# Nanobody designs against a peroxiredoxin family protein

The target is a peroxiredoxin family protein from Alteromonadaceae.

Target sequence: MFNFKHAIVTTLMIFITACSSSGINKEQLLSASYSDVEAVNLKVGQQAPNFSLNNSANEKVSLTQILDKKHAMLVFYRGEWCPYCISNLESFESVLPELAKHNVQLVGISPDAVSTNKNTQRSFGQDYLFLSDSDLTVSQLFGIKRDEKIPHPAVFLIKQDGSIAWYHASKNIKVRPSGEQMLEVIKAKL

Starting nanobody, numbered sequentially rather than by an antibody scheme: DVQLVESGGGLVQAGGSLGLSCAASGTIFGITYVGWYRQAPGKQREMVATSNIRLYAIYADSAKGRFTISRDNAKNTVYLQMNSLKPEDTAVYYCNYIVFNEGDPPEEYWGQGTQVTVSS

A model of the two together, with the target as the first chain:
Amino acid sequence: MFNFKHAIVTTLMIFITACSSSGINKEQLLSASYSDVEAVNLKVGQQAPNFSLNNSANEKVSLTQILDKKHAMLVFYRGEWCPYCISNLESFESVLPELAKHNVQLVGISPDAVSTNKNTQRSFGQDYLFLSDSDLTVSQLFGIKRDEKIPHPAVFLIKQDGSIAWYHASKNIKVRPSGEQMLEVIKAKL
Amino acid sequence: DVQLVESGGGLVQAGGSLGLSCAASGTIFGITYVGWYRQAPGKQREMVATSNIRLYAIYADSAKGRFTISRDNAKNTVYLQMNSLKPEDTAVYYCNYIVFNEGDPPEEYWGQGTQVTVSS
């Protein structure tokens, strides 16, 4: 939904202020964490809430277990049915080698059932970790539960010591940091 | 309002082939998930083949190696090519679409079904 009745006519310098998921500018991305989701009250430097969720093989995985080996990039998304969510997850494919170099585990978290995540995991490959937050308990812990069915889109970058290095949460389902944008964040904040 | 119309069913002898299609009508953003299901008389509806938004296909064991799901997103149409048909493949075949319309959650649609009959 993009309707500048005369934004282009008057002056385009302000026109670009909020549009598109790729419209997250680099300065905003790197300068501070962002949320327009009121329930997000986690701060950079704070210990992230721990959790335990089932992976696509129906095995329990905790945040602590992930962090024992790697930094965690938690990508909360609405589900496999969401084209914006899947396009965003796909954008990480080209940067997976760089994520590995920075010791970052990409973790996709959604309300999808384990059986759905089995398909998602197979289609994306083993460098992704998909976890099922079917009751939205973890989404609630991170302040990004939208309703009883889905979360707001969000990314939390968590260091191995458990501290939150950076986050981005948005009510706009189209605004998501891309894989290339997150690589720049990782380089700057880890 | 989306309506799904299956076609391509009919009578075929064992060992034969049929191609099913399912076209969506109405205004939709895009099909994010498609599936073919079937229901034989006196049995519950069962999955035959599905394809997710990344075009990853999953088949029931009974269909693997014989059936192929495909789709044409530009035409909002999904296909099921069925080869080496057996009498136990006799059923009403239904298509299933999950459609993203910017609404939350996504909308699910079912066709009315097309009869496939495989004679021995």

Every structure and binding effect described here is computed, not measured.

## The CDR loops around target Glu80 and Arg146

The first design makes the replacement Asn52→Arg in the binder's CDR2, where asparagine hydrogen-bonds to target Glu80 and rests against it. Predicted binding comes out far weaker than for the starting nanobody, which remains the baseline. No reliable pose emerges, so contacts cannot explain the loss. Arginine may be too long for this spot, despite the acid nearby.

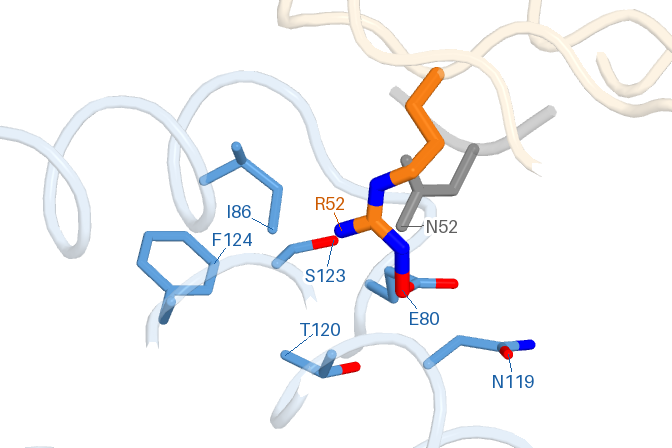
Asn52→Arg near target Glu80, Asn119 and Ser123, with the old side chain gray, the new one orange and target residues blue. Here and below, any dashes link polar atoms that lie close in one sampled model; the text goes by what most predictions agree on, which may be fewer bonds.

Asp104→Gly changes a CDR3 residue that forms salt bridges with target Arg78 and Arg146 and touches Ile150. The binder's modelled hold tightens, and this becomes the baseline. Gly104 only grazes the target, but binder Phe100 now meets target Cys82, while binder Glu102 gains a backbone hydrogen bond to target Arg78 and contact with Ile173. Glycine's flexibility probably lets the loop settle in a way that outweighs the lost bridges.

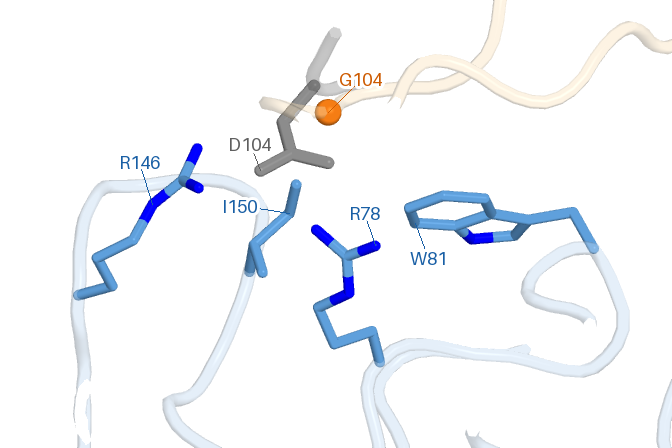
Asp104→Gly with target Arg78, Trp81, Arg146 and Ile150.

Gly103→Asp alters the neighboring binder residue, whose backbone hydrogen-bonds to target Arg146. This design is a weaker predicted hit than the baseline. The bond survives, and binder Asn101 adds a backbone hydrogen bond to target Arg78, so the contacts do not account for the result. The loop may need a backbone shape that glycine adopts more easily.

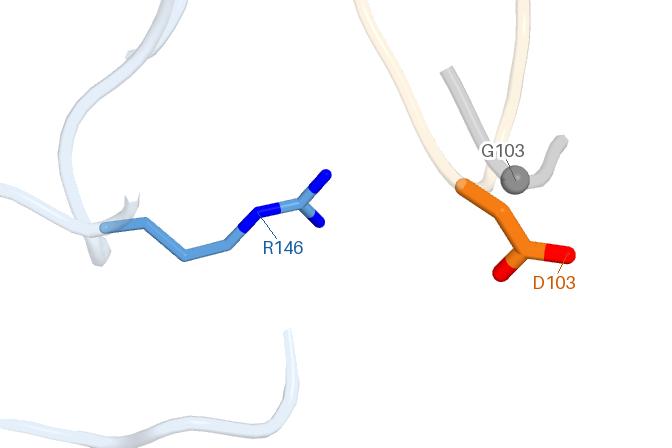
Gly103→Asp beside target Arg146, with the old binder overlaid on the new pose.

In CDR1, Tyr33→Arg replaces a ring that only brushes target Glu80 and Asn119. The computed affinity rises, and Arg33 joins Gly104 in the baseline. Arginine forms a salt bridge with target Glu80. Hydrogen bonds also appear from binder Asn52 to target Ser123 and from the backbone of binder Tyr56 to target Asn119, although binder Glu102 loses its bridge to target Lys174. Turning a marginal contact into a charge pair is the likely benefit.

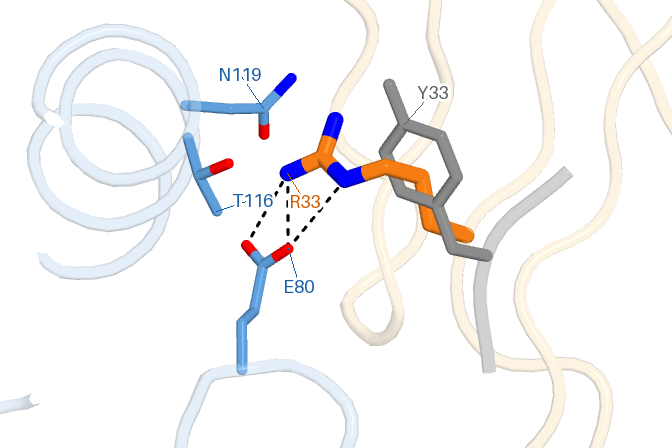
Tyr33→Arg with target Glu80, Thr116 and Asn119.

## The packing surfaces of CDR2 and CDR3

Ile53→Tyr puts an aromatic ring where the binder's isoleucine lies against target Pro83 and Ile86. After this replacement, the binder is expected to lose affinity relative to the baseline. Tyrosine touches the same pair, and binder Arg33 gains a hydrogen bond to target Thr116. No lost contact explains the drop, but the larger, flatter side chain may fit this nonpolar patch less well.

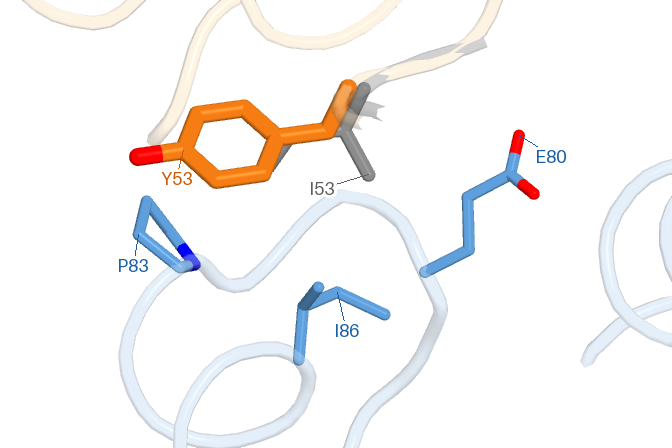
Ile53→Tyr with target Glu80, Pro83 and Ile86.

Pro105→Gly removes a CDR3 ring that leans on target Lys149. Modelled binding comes out weaker than for the baseline. Gly105 merely skims target Trp81 and Ile150. A backbone hydrogen bond from binder Asn101 to target Arg78 and the return of the bridge to target Lys174 do not compensate. Proline's packing and stiffness both plausibly matter here.

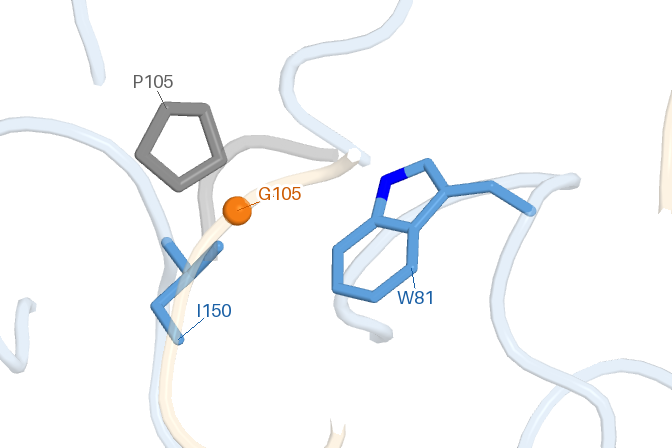
Pro105→Gly near target Trp81 and Ile150, with the old binder superposed on the new pose.

Tyr56→Asn shrinks a CDR2 residue that lies against target Arg122 and Ser123 and hydrogen-bonds through its backbone to Asn119. The predicted hold loosens. Asparagine keeps the backbone bond and adds another hydrogen bond to target Asn119, but no longer reaches Arg122. Binder Asn52 also loses its bonds to target Glu80 and Ser123, suggesting that the ring helps position the surrounding loop.

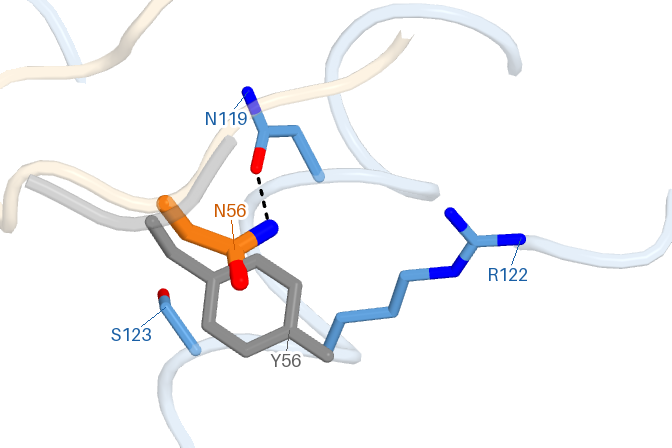
Tyr56→Asn with target Asn119, Arg122 and Ser123.

Ile53→Ser places a small polar group where the binder meets target Pro83 and Ile86. The result is a far weaker predicted hit than the baseline. Serine scarcely reaches target Glu80 and Ile86, and binder Asn52 loses its hydrogen bond to that glutamate. Together with the tyrosine design, this suggests that the patch prefers a medium-sized aliphatic side chain.

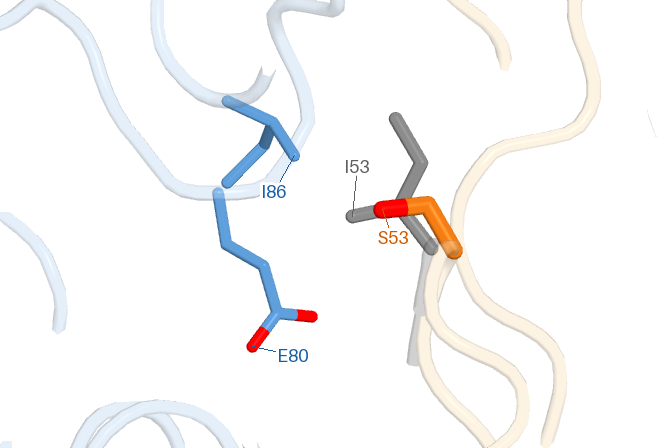
Ile53→Ser near target Glu80 and Ile86, with the old binder overlaid on the new pose.

Gly104→Asp restores the binder's original residue where glycine lightly touches target Arg78, Trp81, Arg146 and Ile150. Computed affinity falls sharply. Aspartate does not recover its original salt bridges. The bridge to target Lys174 returns, but CDR2 loses hydrogen bonds to target Glu80, Asn119 and Ser123. A side chain at this CDR3 position may therefore disturb how both loops sit.

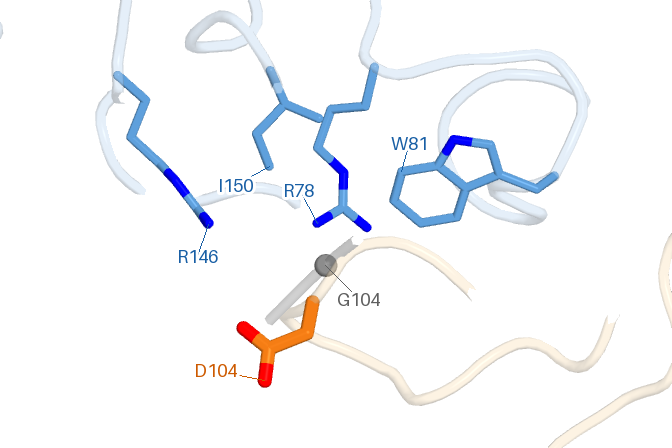
Gly104→Asp with target Arg78, Trp81, Arg146 and Ile150.

## The target's acidic helix and Trp81

Arg54→Asn replaces a CDR2 residue that forms salt bridges with target Glu90 and Glu93, hydrogen-bonds to the Ser123 backbone and lies against Ile86 and Phe124. The binder shows a large predicted loss in affinity relative to the baseline. Asn54 finds no lasting contact, and the pose shifts, rearranging the contacts of binder Asn52. Arginine's reach and positive charge apparently anchor this loop.

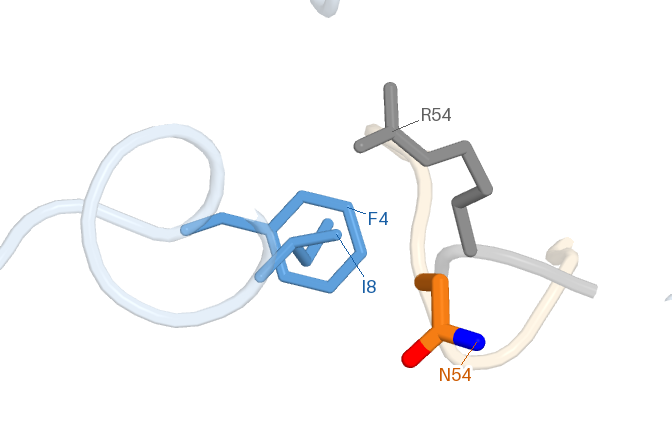
Arg54→Asn with target Phe4 and Ile8, the old binder superposed on the new pose.

Pro106→Leu exchanges the CDR3 proline resting on target Trp81 for a more flexible hydrophobic residue. Computed binding comes out far weaker than for the baseline. Leucine still meets the tryptophan, but the binder moves: its Glu102 reaches target Tyr84, while CDR2 loses contacts with target Glu80 and Asn119. Proline probably supplies a loop shape that hydrophobicity alone cannot preserve.

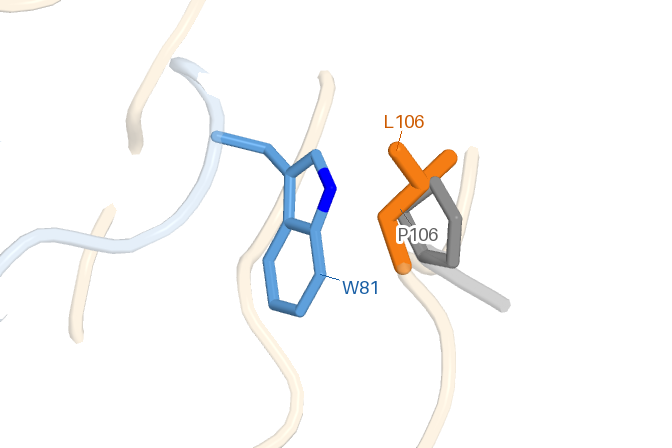
Pro106→Leu against target Trp81, with the old binder overlaid on the new pose.

## Charged target residues facing CDR2 and CDR3

Glu102→Val removes a CDR3 acid whose backbone hydrogen-bonds to target Arg78. The modelled hold loosens greatly. Valine makes only glancing contact with target Arg78 and Ile173, and the pose changes. A short, branched, uncharged residue may be a poor match for a surface bordered by target Arg78 and Lys174.

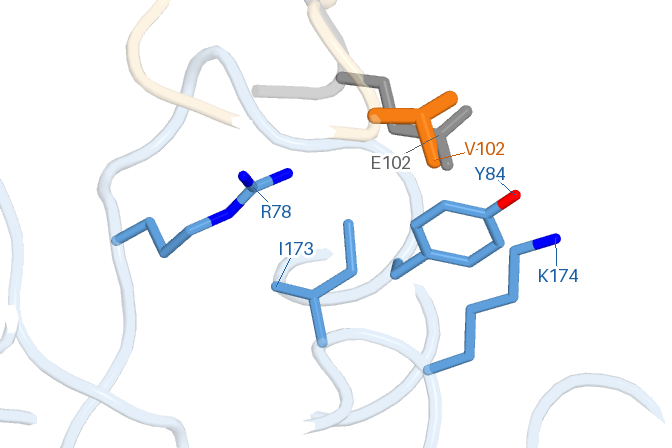
Glu102→Val with target Arg78, Tyr84, Ile173 and Lys174.

Ile58→Asp introduces a charge in CDR2, where isoleucine sits against target Lys118, Asn119 and Arg122. This design is a stronger predicted hit and becomes the baseline, retaining Arg33 and Gly104. Aspartate forms a salt bridge with target Lys118 and a hydrogen bond to Asn119. Binder Tyr56 trades its backbone bond to that asparagine for packing, and binder Asn52 lets go of target Asn119 and Ser123. An acid seems to suit this polar, basic patch better than a hydrocarbon does.

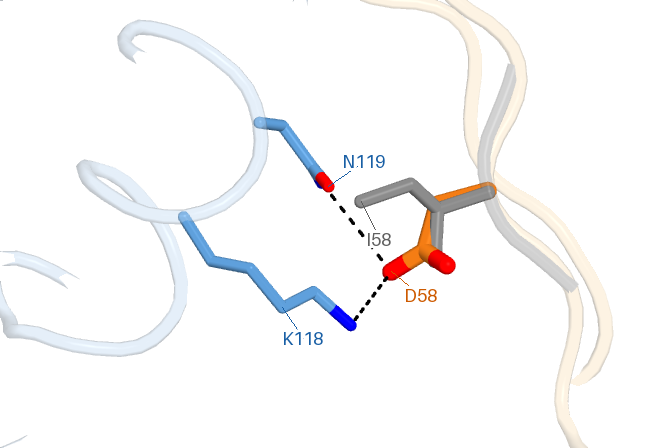
Ile58→Asp beside target Lys118 and Asn119, with the old binder superposed on the new pose.

Gly104→Ser adds a small side chain where the binder just brushes target Arg78, Trp81, Arg146 and Ile150. Predicted affinity falls. Serine makes no firm contact of its own, though binder Glu102 gains a hydrogen bond to target Tyr84. With both serine and aspartate trailing glycine, backbone freedom or limited room is the likely explanation.

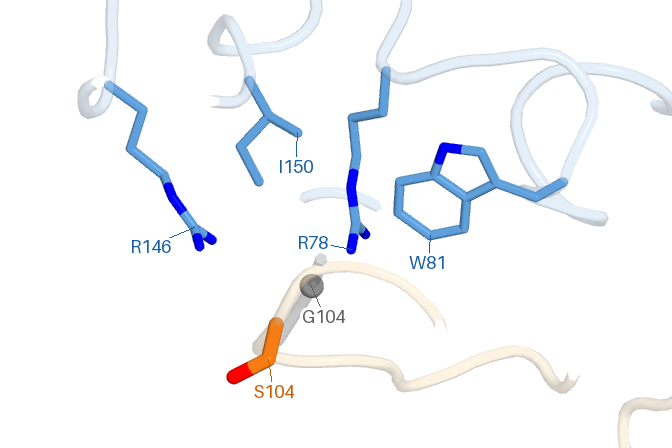
Gly104→Ser with target Arg78, Trp81, Arg146 and Ile150.

Arg54→Ser shortens the binder residue that pairs with target Glu90 and Glu93 and contacts Ile86, Ser123 and Phe124. After this replacement, a large loss in affinity is expected relative to the baseline. Serine manages a hydrogen bond to target Glu90, but the bridges and packing disappear, and binder Tyr56 and Asp58 both lose interactions with target Asn119. As with asparagine, a short neutral residue seems unable to stand in for arginine.

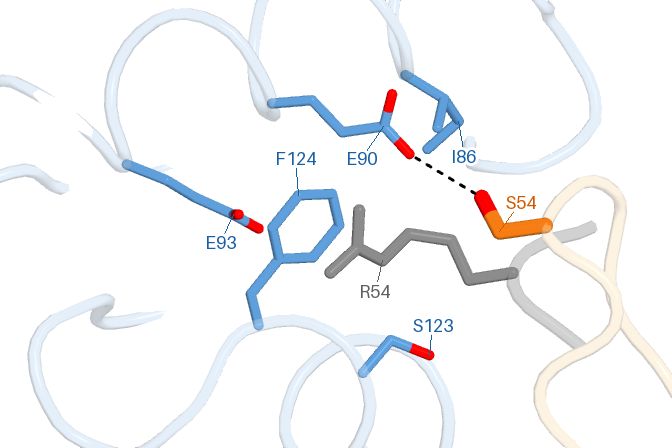
Arg54→Ser with target Ile86, Glu90, Glu93, Ser123 and Phe124.

Asp58→Thr neutralizes the binder residue that bridges to target Lys118 and hydrogen-bonds to Asn119. Modelled binding comes out weaker than for the baseline. Threonine keeps the contacts with target Asn119 but lacks the salt bridge, and binder Tyr56 slips off that asparagine. Since isoleucine also trails aspartate, the negative charge is probably what helps.

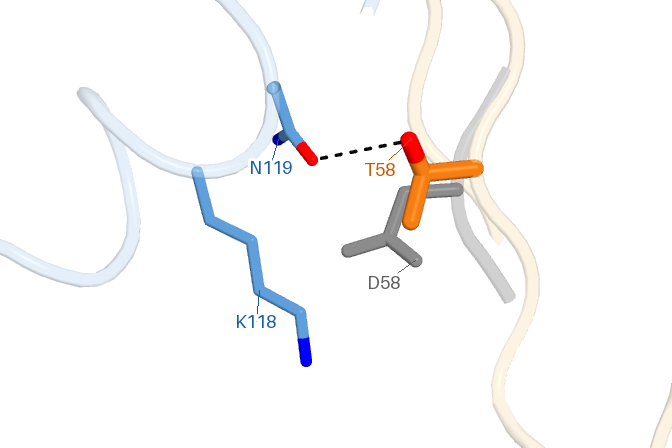
Asp58→Thr with target Lys118 and Asn119.

Glu102→Val is tried again, now on the baseline carrying Asp58. Here the binder's glutamate makes a backbone hydrogen bond to target Arg78, touches Ile173 and bridges to Lys174. The computed hold loosens, and the baseline stands. Valine retains only the backbone bond, so the lost charge pair and packing are the likely cost. That surviving bond may be why the setback is smaller than before.

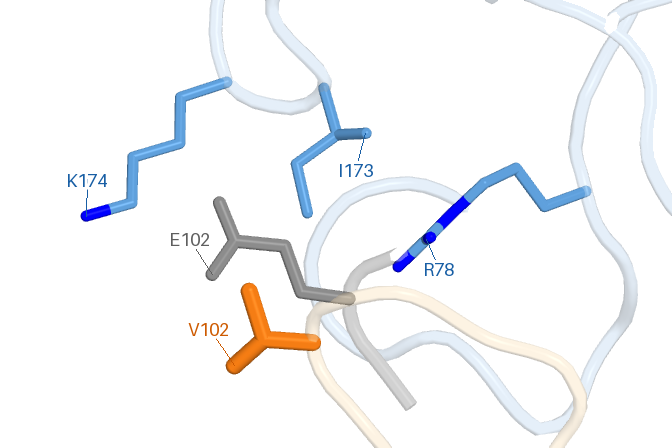
Glu102→Val with target Arg78, Ile173 and Lys174.

## The whole interface

The best design combines Tyr33→Arg, Ile58→Asp and Asp104→Gly. It is predicted to bind far better than the starting nanobody, with a confidently modelled interface.

Final sequence: DVQLVESGGGLVQAGGSLGLSCAASGTIFGITRVGWYRQAPGKQREMVATSNIRLYADYADSAKGRFTISRDNAKNTVYLQMNSLKPEDTAVYYCNYIVFNEGGPPEEYWGQGTQVTVSS

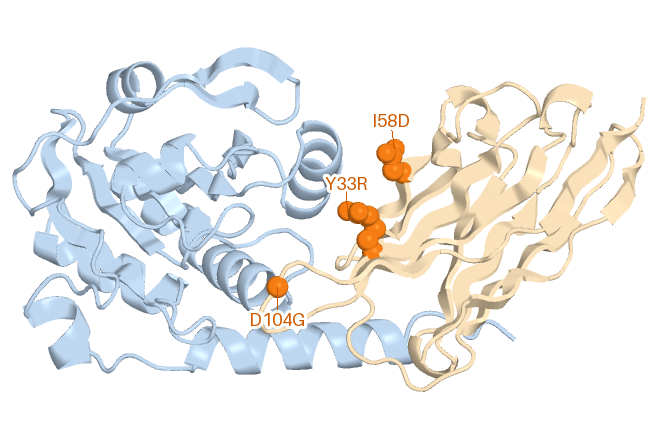
The final complex, with the target pale blue, the binder pale orange and side chains that differ from the start as orange spheres.

In CDR2, the predictions favor a long cation, Arg54, facing target Glu90 and Glu93, beside an aliphatic Ile53 on target Pro83 and Ile86. They also favor a compact Asn52 by target Glu80, an aromatic Tyr56 against target Arg122 and an acidic Asp58 at target Lys118. In CDR1, arginine is preferred to tyrosine at position 33, although its bridge to target Glu80 is not among the final model's contacts.

In CDR3, the favored pattern is an acidic Glu102 near target Lys174, flexible glycines at 103 and 104, and rigid prolines at 105 and 106, which meet target Lys149, Ile150 and Trp81. Binder Phe100 covers the target from Trp81 to Tyr84 and binder Thr32 also touches that tryptophan, but neither is tested by replacement.

The predictions argue most strongly against arginine at binder position 52, short polar residues at 53 or 54, aspartate at 104, valine at 102 and leucine at 106. Charge pairing appears to help where the loop can accommodate it: at position 104, glycine is preferred even to an aspartate that makes salt bridges.